# Substitutions in a nanobody designed against ribosomal protein uL22

The target was the bacterial large ribosomal subunit protein uL22.

Target sequence: MEPTIKYEAKAVQRYLRRAPRKLRLVADLVRGMNVETAINKLKHLNKAGAIEVSKVIRSASANLQDRFEDEVIEMSDLRIKTIMVDEGPTLKRIQPAPQGRAHPIRKRMSHITVIVEKKDESETTEE

Starting nanobody, numbered sequentially along the chain: QWQLVESGGGLVQAGGSLRLSCTASGFTASKYDFGWYRQTAGNEREWVAFISRNGLTFYADSVKGRFTISRDNAKNTVYLQMNSLKPEDTAVYYCATINLDSDDDPSWGQGTPVTVSS

Nothing was measured experimentally; all structures and effects on binding were computed predictions.

## 1. Asp33 to Gln

Changing Asp33 to Gln in the nanobody's CDR1 gave a design inferior to the start by the score. Asp33 had formed a salt bridge with target Lys47, which a neutral amide cannot reproduce. The variant could not be placed reliably on the target, so the lost charge was only a likely explanation. The start remained the working design.

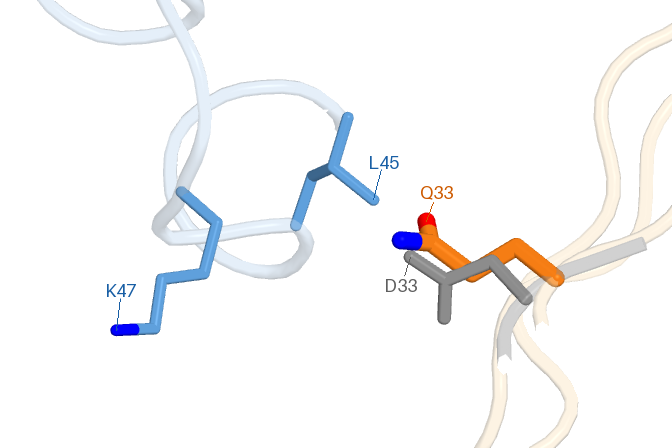
Asp33 to Gln, with the old side chain in gray, the new one in orange, and target Leu45 and Lys47 in blue. Each close-up shows one of several predicted models, with close polar atoms joined by dashes; the description keeps to bonds found in a majority of the models.

## 2. Phe58 to Met

The substitution of Phe58 to Met in CDR2 was expected to hurt binding severely. The ring had rested against target Leu29 and Lys41, and without it no dependable binding arrangement emerged. Flexible methionine probably covered this helical surface less well than a flat, rigid ring. Phe58 was kept.

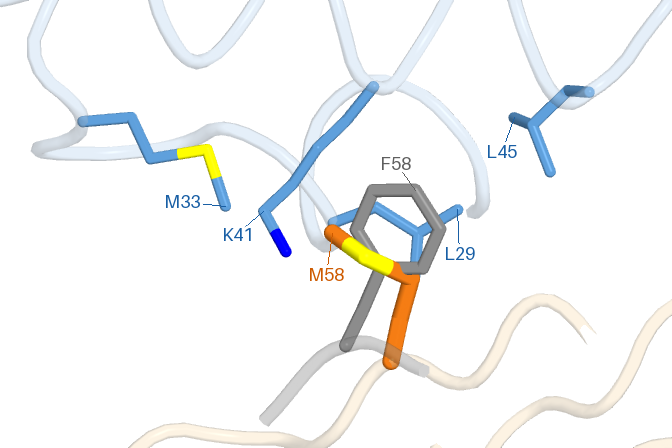
Phe58 to Met, shown with target Leu29, Met33, Lys41 and Leu45.

## 3. Asp101 to Pro

With Asp101 to Pro in CDR3, the design was far inferior by the score and was set aside. Asp101 had both lain against target Lys47 and paired with its charge, whereas the variant's placement was uncertain. Proline removes the negative charge and restricts the backbone, and either change could have been responsible.

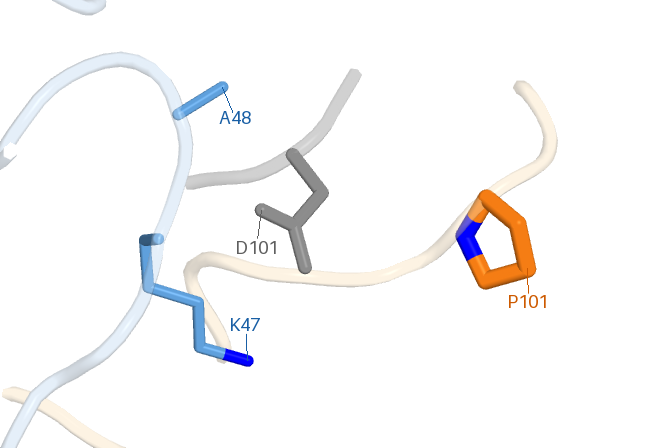
Asp101 to Pro, with the variant superimposed on the earlier design's pose beside target Lys47 and Ala48.

## 4. Leu100 to Val

Shortening Leu100 to Val in CDR3 was expected to hurt greatly. Leucine had reached target Leu25, Val26, Leu45 and Lys47, a largely hydrophobic patch. The valine design had no trustworthy pose, but its shorter side chain plausibly could not span these residues. Leu100 stayed in the working design.

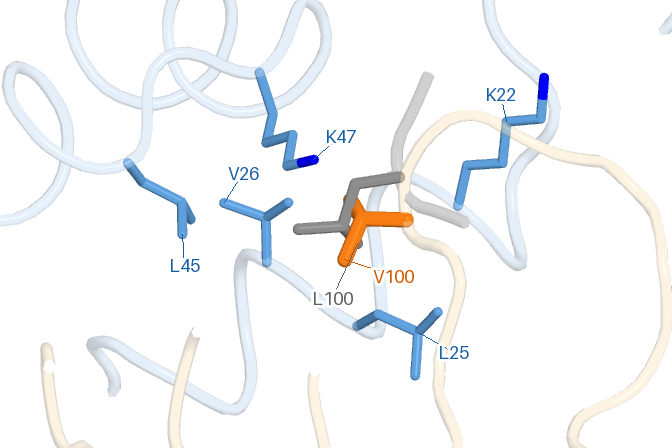
Leu100 to Val among target Lys22, Leu25, Val26, Leu45 and Lys47.

## 5. Phe50 to Tyr

Phe50 to Tyr in CDR2 left the score essentially unchanged. Tyrosine contacted target Leu29 and Leu45, just as phenylalanine had. The shared aromatic ring appeared to supply what this position needed, with the added hydroxyl tolerated but offering no evident benefit. The substitution was not carried forward.

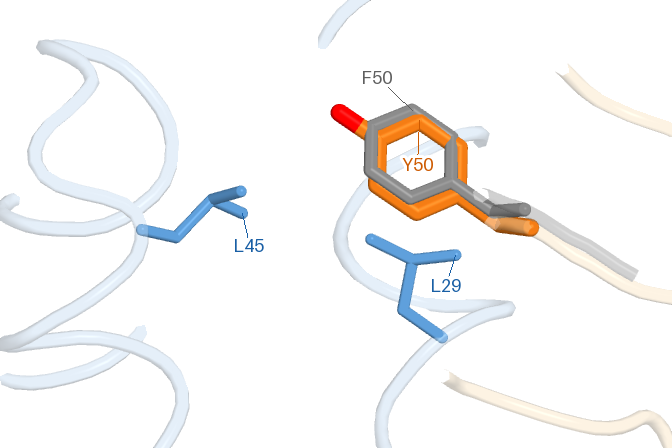
Phe50 to Tyr beside target Leu29 and Leu45.

## 6. Asp101 to Gln

The design carrying Asp101 to Gln was far inferior to the working design by the score. The original packing and salt bridge with target Lys47 gave way to a complex that could not be modelled with confidence. Glutamine lacks proline's backbone restriction yet also fared badly, suggesting that the short, charged side chain itself mattered. Asp101 was retained.

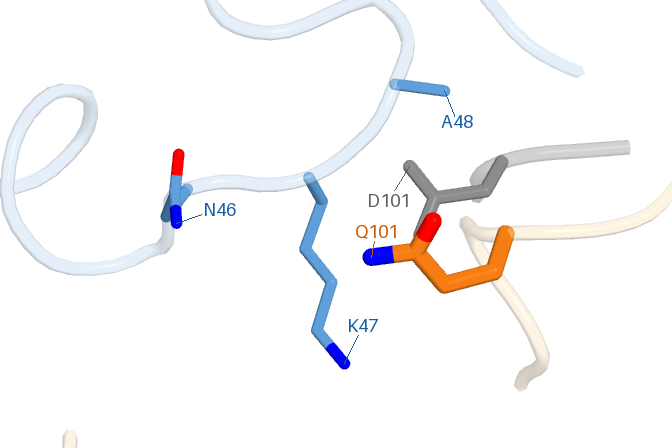
Asp101 to Gln, shown with target Asn46, Lys47 and Ala48.

## 7. Asp33 to Ser

Asp33 to Ser was expected to hurt binding and was not adopted. In place of the salt bridge to target Lys47, serine made no persistent contact. The nanobody also shifted, and its Leu100 lost contact with target Leu25. Together with the glutamine result, this suggested that the charge pair helped hold the nanobody in position.

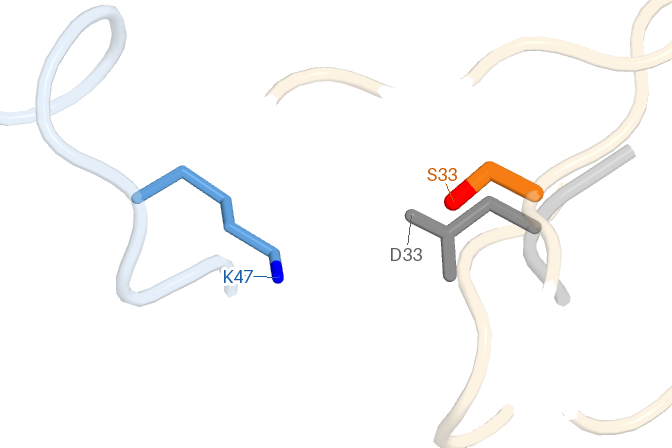
Asp33 to Ser, shown with target Lys47.

## 8. Pro106 to Thr

Changing Pro106 to Thr in CDR3 produced a design superior by the score. Proline had leaned against target Arg21, but threonine found no lasting partner on the target, and the salt bridge from nanobody Asp105 to that arginine also disappeared. These losses did not explain the gain, although releasing proline's constraint may have let the loop settle more favorably. This variant became the working design.

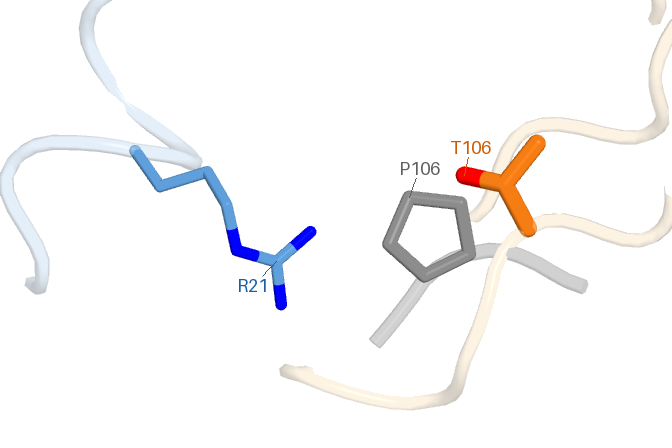
Pro106 to Thr, shown with target Arg21.

## 9. Arg53 to Asp

The charge reversal Arg53 to Asp in CDR2 was expected to help binding. Arginine had placed a positive charge near the positive target Lys47, whereas aspartate formed a salt bridge with it. Elsewhere, nanobody Asn54 gained a hydrogen bond to the backbone of target His44, and nanobody Leu100 lost contact with target Leu45. Relief of repulsion was a plausible source of the gain. Asp53 joined Thr106 in the working design.

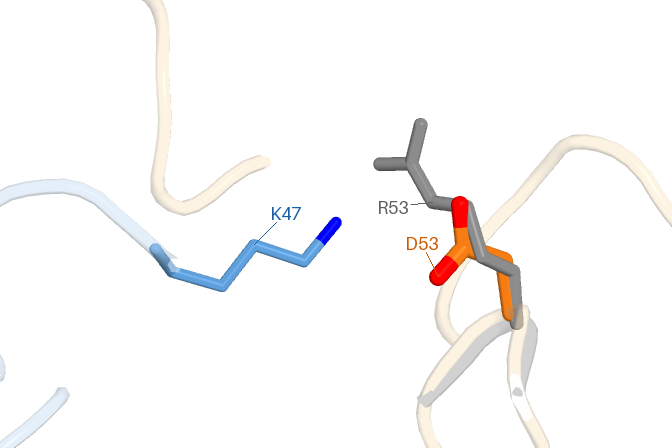
Arg53 to Asp beside target Lys47.

## 10. Phe58 to Met

Repeated on the updated working design, Phe58 to Met was again far inferior by the score. Here the ring had contacted target Leu29, Met33, Lys41 and Leu45, of which methionine kept only Leu29 and Lys41. The hydrogen bond from nanobody Asn54 to target His44 was also lost. The large penalty in both backgrounds pointed to a need for the ring's broad surface, and Phe58 stayed.

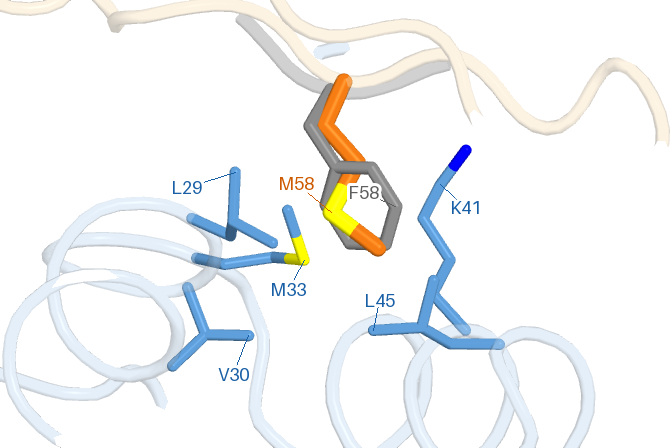
Phe58 to Met among target Leu29, Val30, Met33, Lys41 and Leu45.

## 11. Leu56 to Trp

Enlarging Leu56 to Trp in CDR2 was expected to hurt. Leucine had fitted against Lys41, His44 and Leu45 on a target helix. Tryptophan kept the lysine and histidine contacts but no longer reached Leu45, perhaps because its bulky ring could not settle as closely. The working design was unchanged.

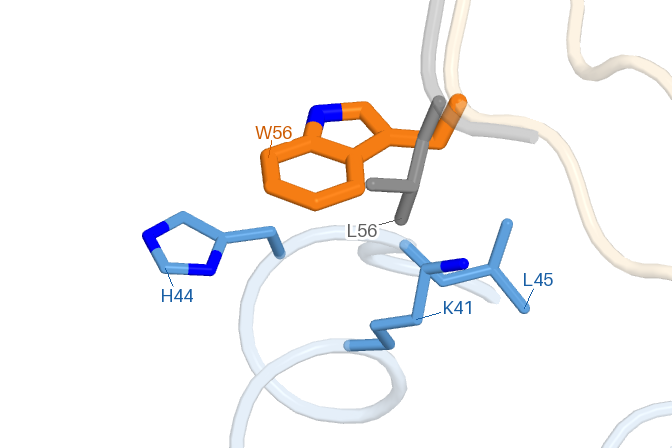
Leu56 to Trp beside target Lys41, His44 and Leu45.

## 12. Leu56 to Tyr

By the score, Leu56 to Tyr was inferior to the working design. Of leucine's partners, tyrosine retained only target His44. The nanobody also lost the Asn54 hydrogen bond to that residue's backbone and the Asp101 salt bridge to target Lys47. A poorly fitting ring may thus have disturbed the interface beyond its own site, and leucine was kept.

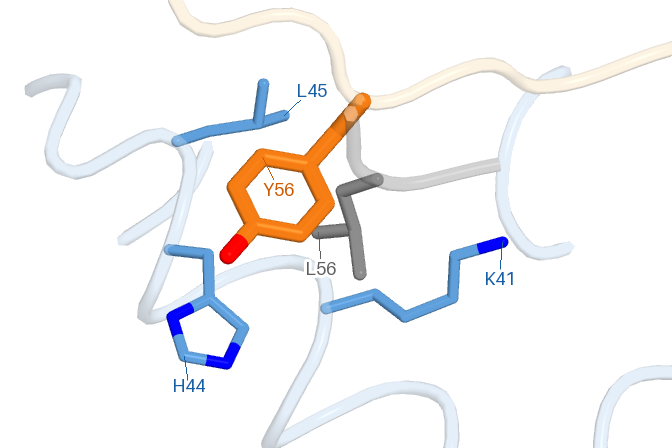
Leu56 to Tyr, shown with target Lys41, His44 and Leu45.

## 13. Leu100 to Phe

The design with Leu100 to Phe was superior by the score. In the working design, leucine had touched target Leu25 and Lys47; phenylalanine kept both and added target Val26 and Leu29. Nanobody Ile98 also came to rest against target Leu25. In exchange, nanobody Asn54 lost its hydrogen bond to target His44, while nanobody Phe58 and Asp101 no longer packed against target Leu45 and Lys47, respectively.

Fuller coverage of the hydrophobic patch apparently outweighed these losses, consistent with the poor result for the smaller valine. Phe100 was carried forward with Asp53 and Thr106.

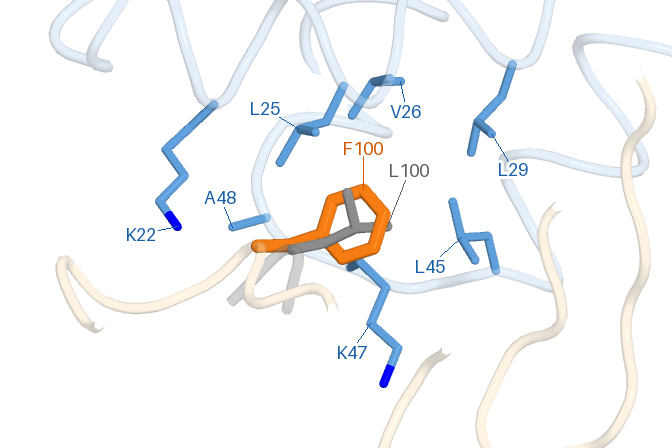
Leu100 to Phe among target Lys22, Leu25, Val26, Leu29, Leu45, Lys47 and Ala48.

## 14. Asp53 to Asn

Asp53 to Asn was expected neither to help nor to hurt appreciably. The salt bridge with target Lys47 was reduced to a glancing contact. Since a neutral residue served about as well as an acidic one, the earlier gain at this position probably came mainly from removing arginine and its repulsion. Asp53 remained in the working design.

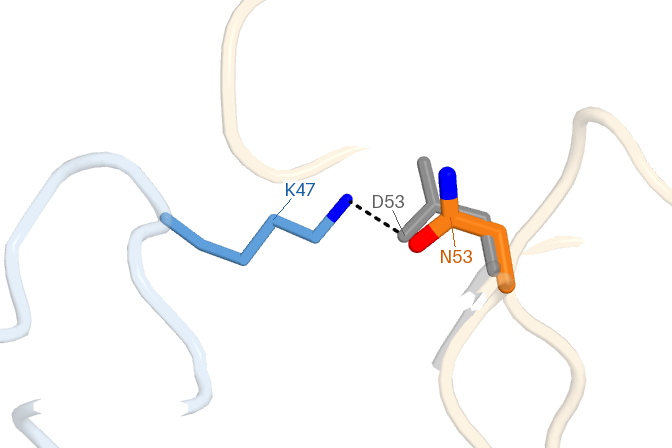
Asp53 to Asn, shown with target Lys47.

## 15. Asp33 to Asn

Converting Asp33 to Asn made the design inferior by the score. Asparagine only grazed target Lys47, with which aspartate had formed a salt bridge. These side chains are nearly the same size, so this was the clearest indication that position 33 depended on charge in a way that position 53 did not. Asp33 was retained.

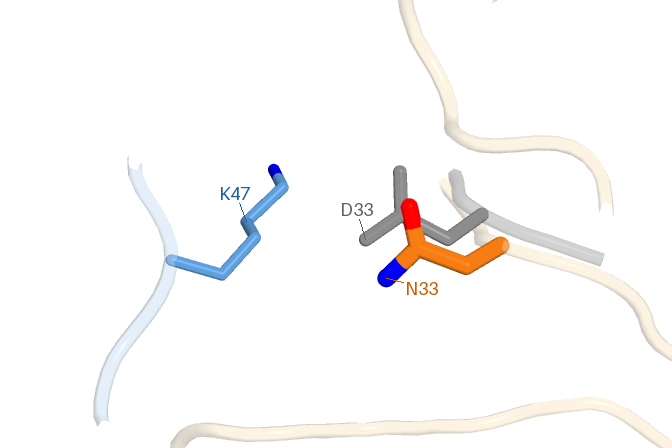
Asp33 to Asn beside target Lys47.

## 16. Leu56 to Ser

Trimming Leu56 to Ser was expected to hurt binding, and the change was dropped. Serine exchanged the packing against target Lys41, His44 and Leu45 for a hydrogen bond to His44, and nanobody Asn54 regained its bond to the same residue's backbone. These polar contacts seemingly could not compensate for the lost nonpolar surface.

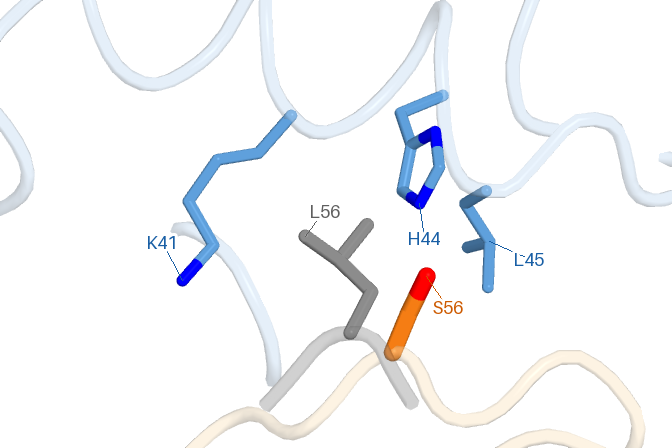
Leu56 to Ser beside target Lys41, His44 and Leu45.

## 17. Leu56 to Phe

Leu56 to Phe yielded a design inferior by the score. Like tyrosine, phenylalanine touched target His44 but lost target Lys41 and Leu45, although nanobody Phe58 recovered its contact with the latter. Hydrophobicity alone therefore seemed insufficient at position 56, where leucine's size and branched shape suited the helix better than any ring tried. Leu56 was kept.

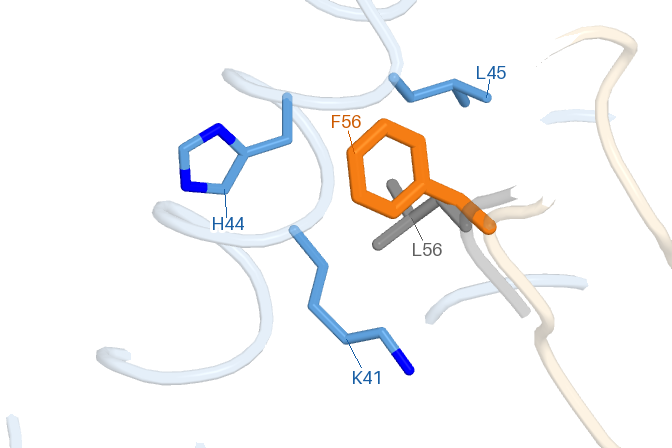
Leu56 to Phe, shown with target Lys41, His44 and Leu45.

## The final design and what the predictions favored

Design 13 was the best overall, combining Arg53 to Asp, Leu100 to Phe and Pro106 to Thr. It was far superior to the start by the score, and its interface was predicted with moderate confidence.

Final sequence: QWQLVESGGGLVQAGGSLRLSCTASGFTASKYDFGWYRQTAGNEREWVAFISDNGLTFYADSVKGRFTISRDNAKNTVYLQMNSLKPEDTAVYYCATINFDSDDDTSWGQGTPVTVSS

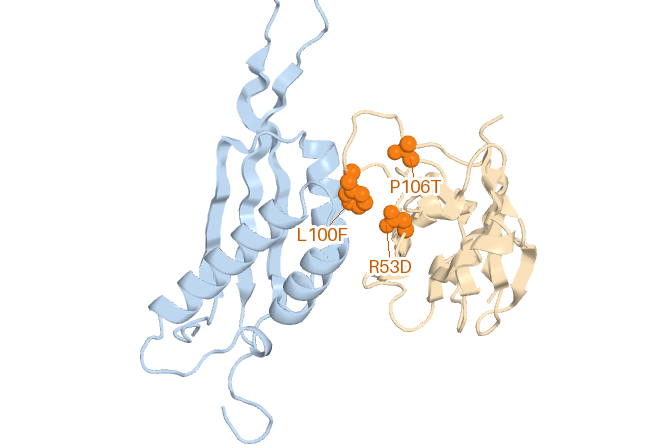
The final complex, with the target in pale blue, the nanobody in pale orange, and the substituted Asp53, Phe100 and Thr106 side chains as orange spheres.

The predictions favored broad nonpolar coverage of the target helices around Leu25, Val26, Leu29 and Leu45. On the nanobody, this meant phenylalanine at positions 58 and 100, either phenylalanine or tyrosine at 50, and leucine at 56. Framework Trp47 and CDR3 Ile98 added packing but were never varied. Methionine at 58, valine at 100, and serine or an aromatic ring at 56 were the choices to avoid.

Around target Lys47, the predictions favored aspartate at nanobody positions 33 and 101, where every neutral replacement tried was expected to hurt. Asp101 was varied only in the starting design, and in the final complex its contact was a hydrogen bond to the backbone of target Ala48, so its value may extend beyond charge pairing. Nanobody position 53 accepted aspartate or asparagine, while positively charged arginine was disfavored.

Backbone hydrogen bonds completed the modelled interface, linking nanobody Thr57 to target Lys41 and nanobody Asn99 and Ser102 to target Lys22. Threonine was preferred to proline at nanobody position 106, even at the cost of contacts with target Arg21. Overall, the predictions favored closely fitting hydrophobic side chains on the helices and an acidic environment for target Lys47, and they did not reward trading that packing for extra hydrogen bonds.